User: The target is a DUF4440 domain-containing protein from Rhodobacterales.

Target sequence: MALSGIEKLNVWQKAFSTGDTSEVANMLDEDYVFESTEGNNETKSEVLGWVAEGGHSIGDFKIYHEDDNVICGRHSYKQEGEPEWQVMFFARFENNKCKFWKVHGGVKN

Starting nanobody, numbered sequentially: DVQLQASGGGSVQAGGSLRLSCVASQNIFSTESVGWYRQVPGSQRERVALIAQEYIEYAGSVEGRFTISRDNAKNSIYLQMNNLKPEDSAVYYCRAALYRTYWGQGTQVTVSS

Structure prediction before any mutation:
Amino acid sequence: MALSGIEKLNVWQKAFSTGDTSEVANMLDEDYVFESTEGNNETKSEVLGWVAEGGHSIGDFKIYHEDDNVICGRHSYKQEGEPEWQVMFFARFENNKCKFWKVHGGVKN
Amino acid sequence: DVQLQASGGGSVQAGGSLRLSCVASQNIFSTESVGWYRQVPGSQRERVALIAQEYIEYAGSVEGRFTISRDNAKNSIYLQMNNLKPEDSAVYYCRAALYRTYWGQGTQVTVSS
């Protein structure tokens, strides 16, 4: 059963906050690519590696568009001892697996 | 695949100055949270200074004495350390992070009384 865009963001939130990457790993295709604000690409194993460190959170979700293959929206991003960030994102899905996730972030007011 | 290289450490007398540099192999300092950390043996690393876009923060113990700066054209950040004290002696590390964390190899700062 396909997850909604908000449910997909909650899968990420659980992984960021706890370091338990099992659910997010099931959501990601083996050829998954994450693209940072600077345009640097990271593989599935690299992303799961730093997500597993835990201690991060995302919130304030807003979905601007979703269909069977694409979600885009925004969320906040927090890490202890850091200012809060606002993040815009675009993600592509194929066969209910995430193939690509692009973010662009900035420090929130 | 991103490499950070820290340099500029050394030995100085108390009251002296040093300037640390950290160079990244790719453009990551322009939007990432970037900073300097220090560690003495047996302790956890402590954050000394942070830049996140236009937000700047210092540890209270160094405020007024240390200045962090960024030169995006050179993929570099710097730490100007003035009025150094023996308790500033440590290995200093540069760090960049928003999601993935990158650490430089440390550079030793030793301040003699």

Model: All structures and outcomes here are computed predictions, untested by experiment.

User: What do T31K, E32Y and A52Y do to the starting nanobody?

Model: They are predicted to weaken binding. Originally, binder Thr31 and Glu32 in CDR1 hydrogen-bond to target Glu38, and Ala52 in CDR2 rests against target Pro83. Larger side chains may not fit, but the variant has no reliable pose to show this.

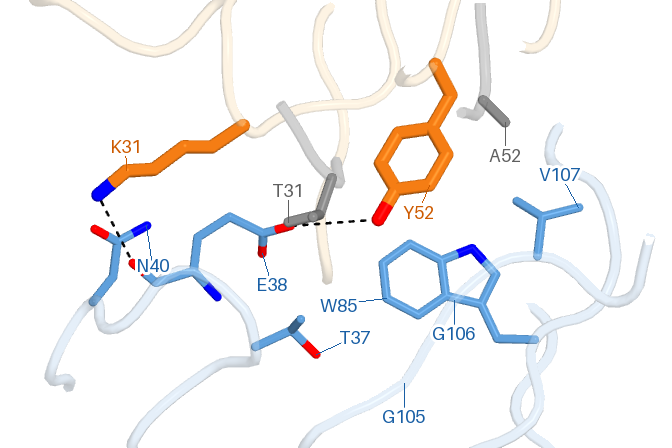
A52Y and T31K near target Thr37, Glu38 and Trp85, with old side chains gray, new ones orange and target residues blue. In every panel, a dashed line is a polar contact in that particular model; the description keeps to bonds found in a majority of the models.

User: And Y55L, R95L and Y99R, on the same template?

Model: The modelled interaction gets weaker, and the pose is uncertain. Leucine cannot keep binder Arg95's salt bridge to target Glu82, while arginine brings charge where CDR3's Tyr99 meets target Phe34, Trp50, Tyr77 and Val103.

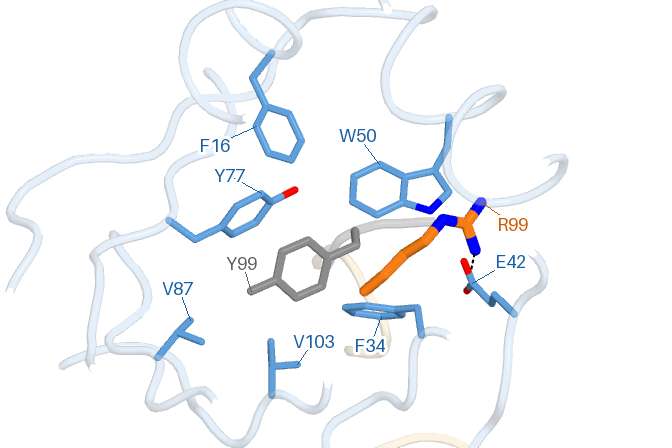
Y99R beside target Phe34, Trp50 and Tyr77.

User: What about E32F, S33D and A52I?

Model: A predicted loss, without a dependable pose. Binder Ser33 hydrogen-bonds to target Glu82 in the template, so aspartate there may be repelled.

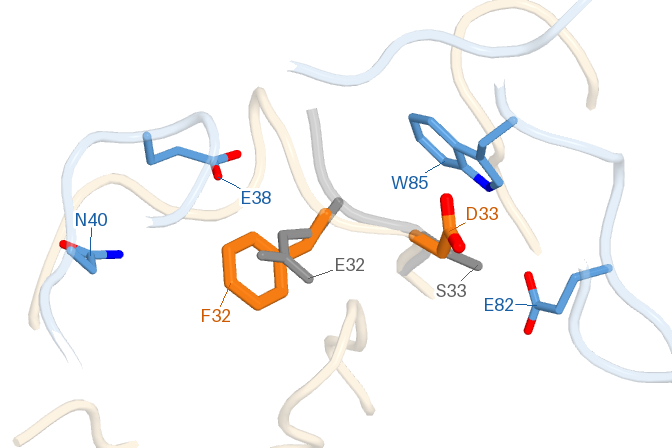
E32F and S33D overlaid on the template's pose, near target Glu38 and Glu82.

User: How do L98F, Y99R and T101A fare?

Model: They give a poorer predicted binder, with unresolved placement. Binder Leu98 ordinarily nestles against target Tyr77 and Trp85, and Thr101 has no lasting contact. Extra bulk at 98 or charge at 99 could be responsible.

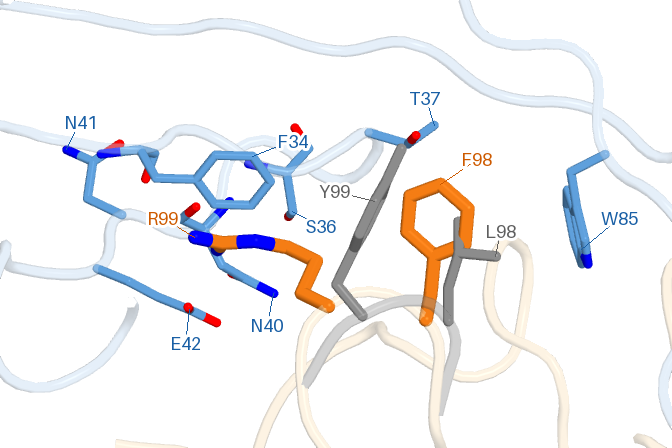
Y99R and L98F overlaid on the template's pose, near target Phe34, Glu42 and Trp85.

User: Suppose Y99R comes with L50I and Y102F?

Model: Predicted binding weakens, and no clear pose emerges. Binder Leu50 and Tyr102 only graze the target, so suspicion falls on arginine among the target's aromatics, though no variant tests it alone.

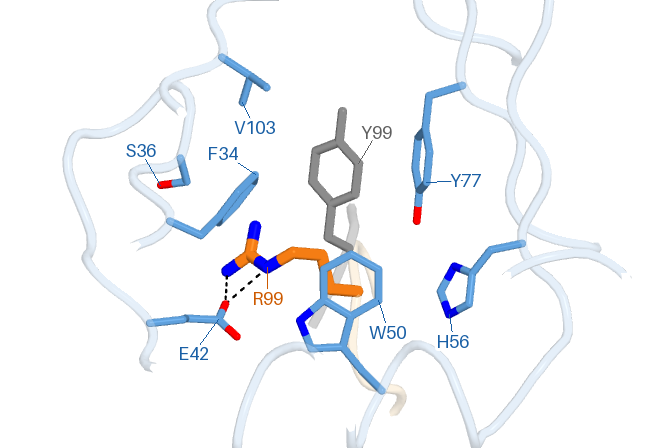
Y99R near target Phe34, Trp50 and Tyr77.

User: What happens with Q26N, T31H and S33N?

Model: The result is a predicted loss, with uncertain docking. These CDR1 substitutions remove the hydroxyls of binder Thr31 and Ser33, which may suit target Glu38 and Glu82 better than larger polar groups do.

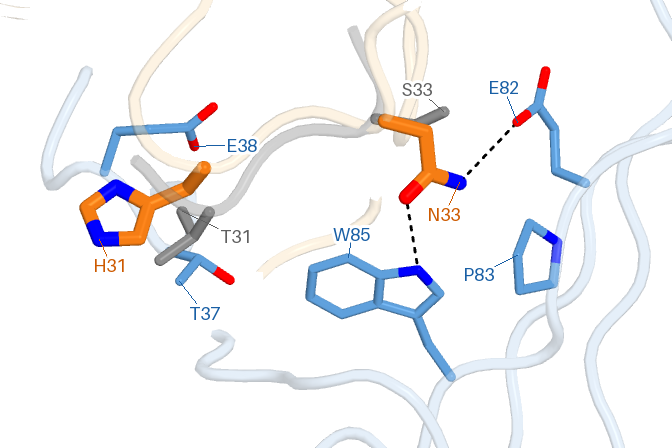
T31H and S33N near target Glu38 and Glu82.

User: And Y55N, R95H and L98V?

Model: The modelled interaction weakens, leaving no trustworthy pose. Shorter, mostly neutral histidine probably cannot replace binder Arg95 opposite target Glu82. Asparagine also offers less surface than binder Tyr55 for covering target Pro83.

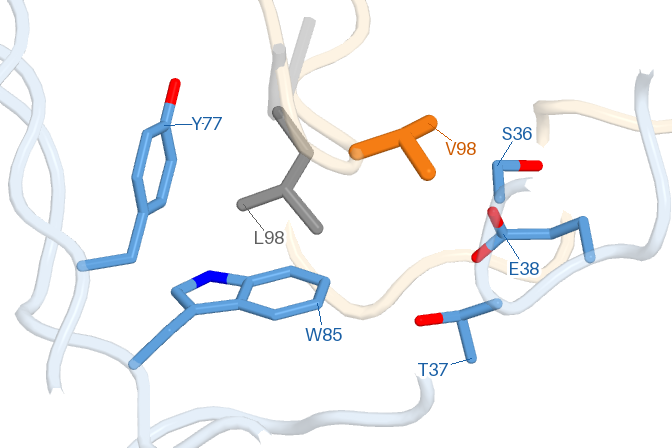
L98V beside target Tyr77 and Trp85.

User: What about L98M, R100T and Y102L in CDR3?

Model: This is a poorer predicted binder, its position unsettled. Binder Arg100 lies against target Glu42 and Trp50 and pairs with Glu46. Threonine has neither its reach nor its charge.

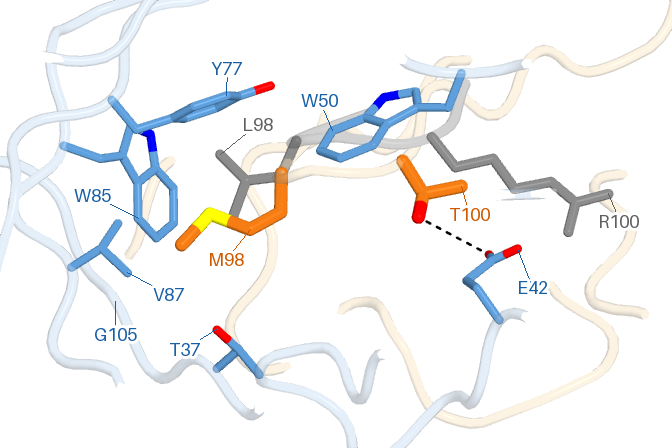
L98M and R100T near target Glu42, Trp50 and Trp85.

User: How about N27G, Y55I and Y99N?

Model: They are predicted to weaken binding, and the pose is doubtful. Small, polar asparagine seems ill suited to the hydrophobic target patch that binder Tyr99 occupies.

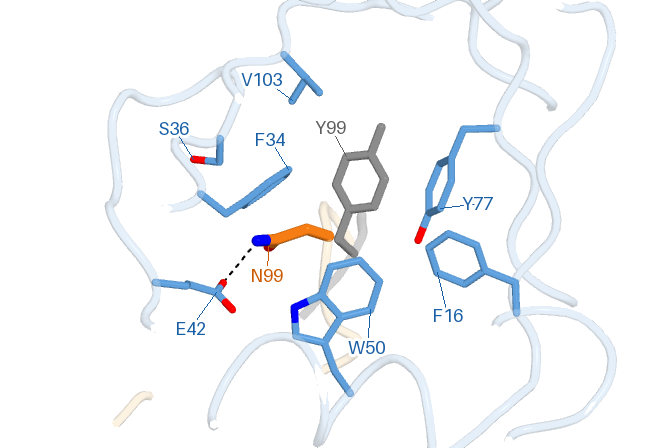
Y99N near target Phe34, Trp50 and Tyr77.

User: What do S33G, L50V and R100K do?

Model: They bring a predicted loss, with no firm placement. Lysine keeps binder Arg100's charge but lacks its flat guanidinium group, and glycine removes the hydroxyl that binder Ser33 offers target Glu82. Either could matter.

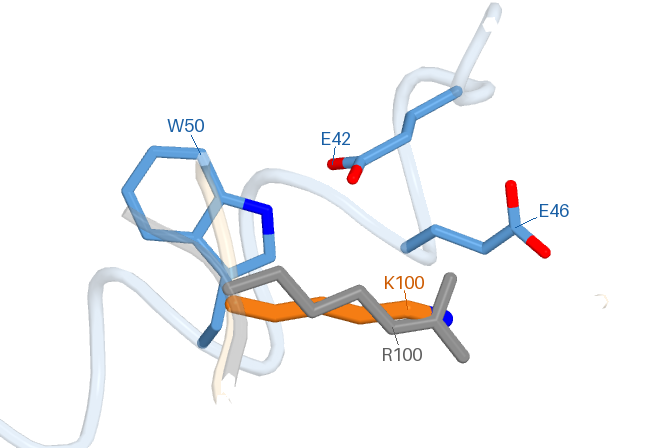
R100K overlaid on the template's pose, near target Glu42, Glu46 and Trp50.

User: And E32Y, S33G and Y99F?

Model: The modelled interaction gets weaker, without a convincing pose. Phenylalanine preserves binder Tyr99's ring, so the cause may lie in CDR1, opposite target Glu38 and Glu82, but the contacts cannot settle it.

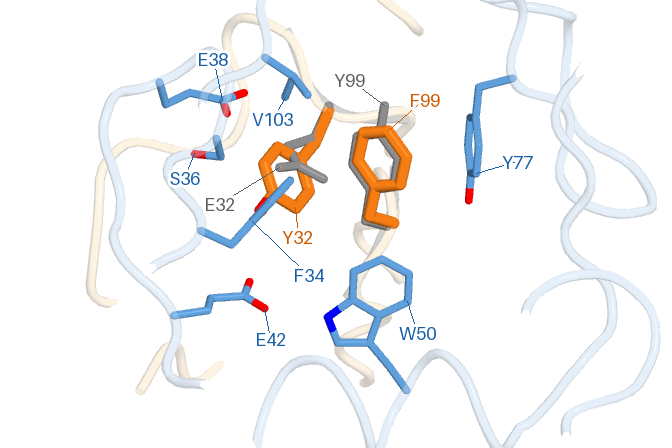
Y99F and E32Y near target Glu38, Trp50 and Tyr77.

User: What about T31G, S33G and L98M?

Model: Another poorer predicted binder, with ambiguous docking. The glycines strip away side chains facing target Glu38 and Glu82 and may loosen CDR1.

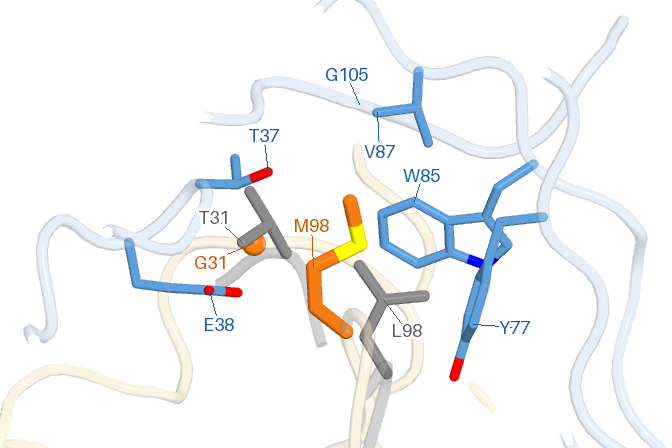
L98M and T31G near target Thr37, Glu38 and Trp85.

User: How do T31Y, L50K and R95Y fare?

Model: Predicted binding is weaker, and the pose is unreliable. Tyrosine at binder position 31 may crowd target Thr37 and Glu38, while at 95 it forfeits the salt bridge to target Glu82.

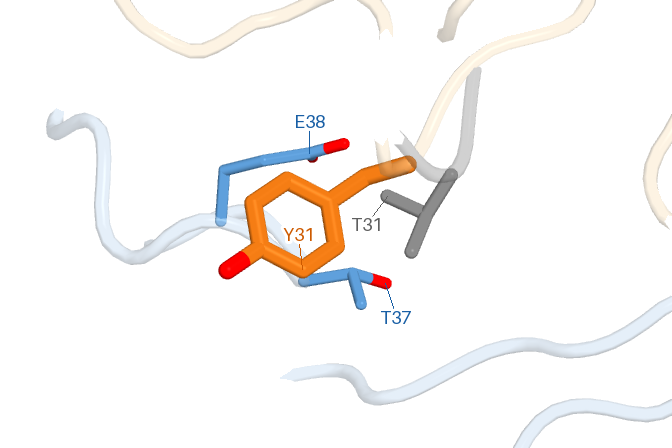
T31Y overlaid on the template's pose, beside target Thr37 and Glu38.

User: What happens with I28T, L50T and Y55G?

Model: A predicted loss, with no well-defined pose. Binder Ile28 and Leu50 only brush the target, so losing Tyr55's ring against target Pro83 is a plausible cause.

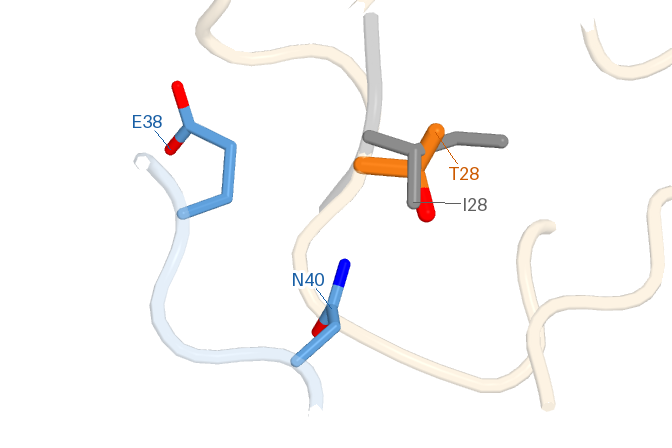
I28T near target Glu38 and Asn40.

User: What about T31S, E32R and Y99I?

Model: The modelled interaction gets much stronger, and this variant becomes the template. Binder Glu32 sat against a like charge, target Glu38, whereas Arg32 forms a salt bridge with it. Binder Ser31 stays against target Thr37 and Glu38, though without threonine's hydrogen bonds.

Binder Ile99 keeps target Trp50 and Tyr77, trades Phe34 and Val103 for Phe16, and hydrogen-bonds through its backbone to target His56 and Tyr77. Elsewhere, binder Asn27 engages target Glu38 and Asn40, and binder Arg100 moves its salt bridge from target Glu46 to Glu42.

Charge reversal and a compact hydrophobe both plausibly help, but their contributions cannot be separated.

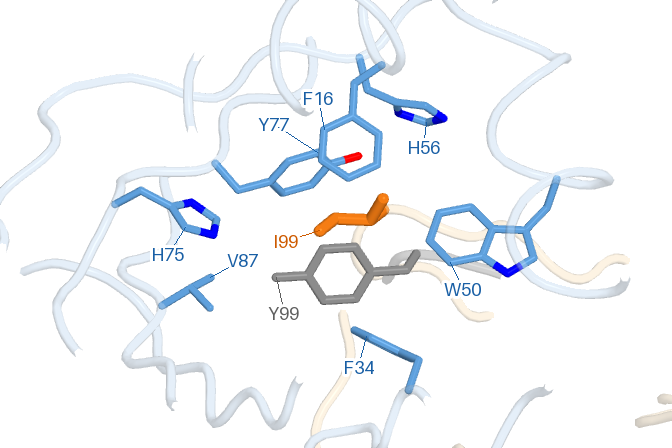
Y99I among target Phe16, Trp50, His56 and Tyr77.

User: And S30W, L50Y and E57Y on that template?

Model: They give a large predicted gain and are carried forward. Binder Ser30 only skimmed target Glu38, while Trp30 lies against both Thr37 and Glu38. Binder Tyr50 turns leucine's glancing contact into packing against target Glu82 and Pro83, with a hydrogen bond to the backbone of Gly81. Binder Tyr57, like the glutamate before it, makes no persistent contact.

CDR1's contacts also shift. Binder Gln26 hydrogen-bonds to target Asn40, Ile28 packs against target Glu38, and Ser31 hydrogen-bonds to that glutamate. Binder Asn27 loses its new contacts, and Arg32 keeps its salt bridge but loses its packing. Fuller coverage of the target's loops probably explains the gain, though no substitution is tested alone.

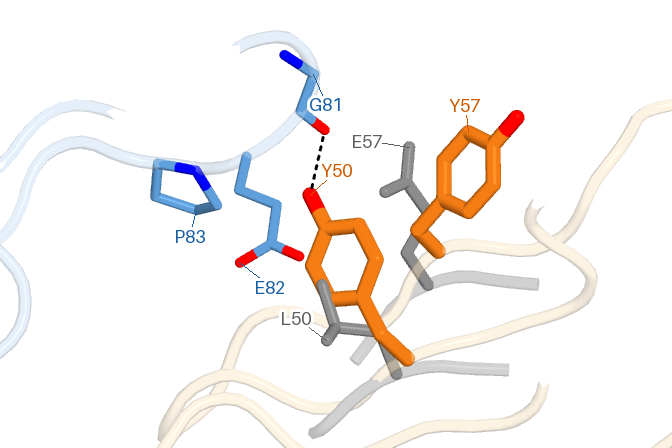
L50Y and E57Y, with target Gly81, Glu82 and Pro83.

User: Which design is best overall, and what does this target want?

Model: The best carries S30W, T31S, E32R, L50Y, E57Y and Y99I. It is a far better predicted binder than the start, with a confidently modelled interface.

Final sequence: DVQLQASGGGSVQAGGSLRLSCVASQNIFWSRSVGWYRQVPGSQRERVAYIAQEYIYYAGSVEGRFTISRDNAKNSIYLQMNNLKPEDSAVYYCRAALIRTYWGQGTQVTVSS

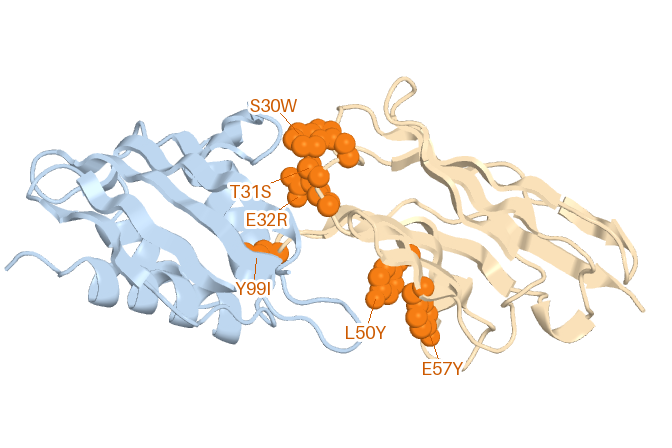
The final complex, with the target pale blue, the binder pale orange and side chains that differ from the start as orange spheres.

The predictions favor arginines at binder positions 32, 95 and 100, opposite target Glu38, Glu82 and Glu42, with small hydroxyl side chains at 31 and 33. They favor aliphatic binder residues, Leu98 and Ile99, against the aromatic patch of target Phe16, Trp50, Tyr77 and Trp85. Broad rings suit the target's loops, with binder Trp30 at target Thr37 and Glu38, and binder Tyr50 and Tyr55 at target Pro83. Binder Gln53 holds the backbone of target Val107.

They disfavor acids facing the target's glutamates, bulk at binder position 31 or 52, charged or small polar residues at 99, and replacing Ser33, Tyr55, Arg95, Leu98 or Arg100. Because the substitutions always come in groups, each of these preferences is an inference.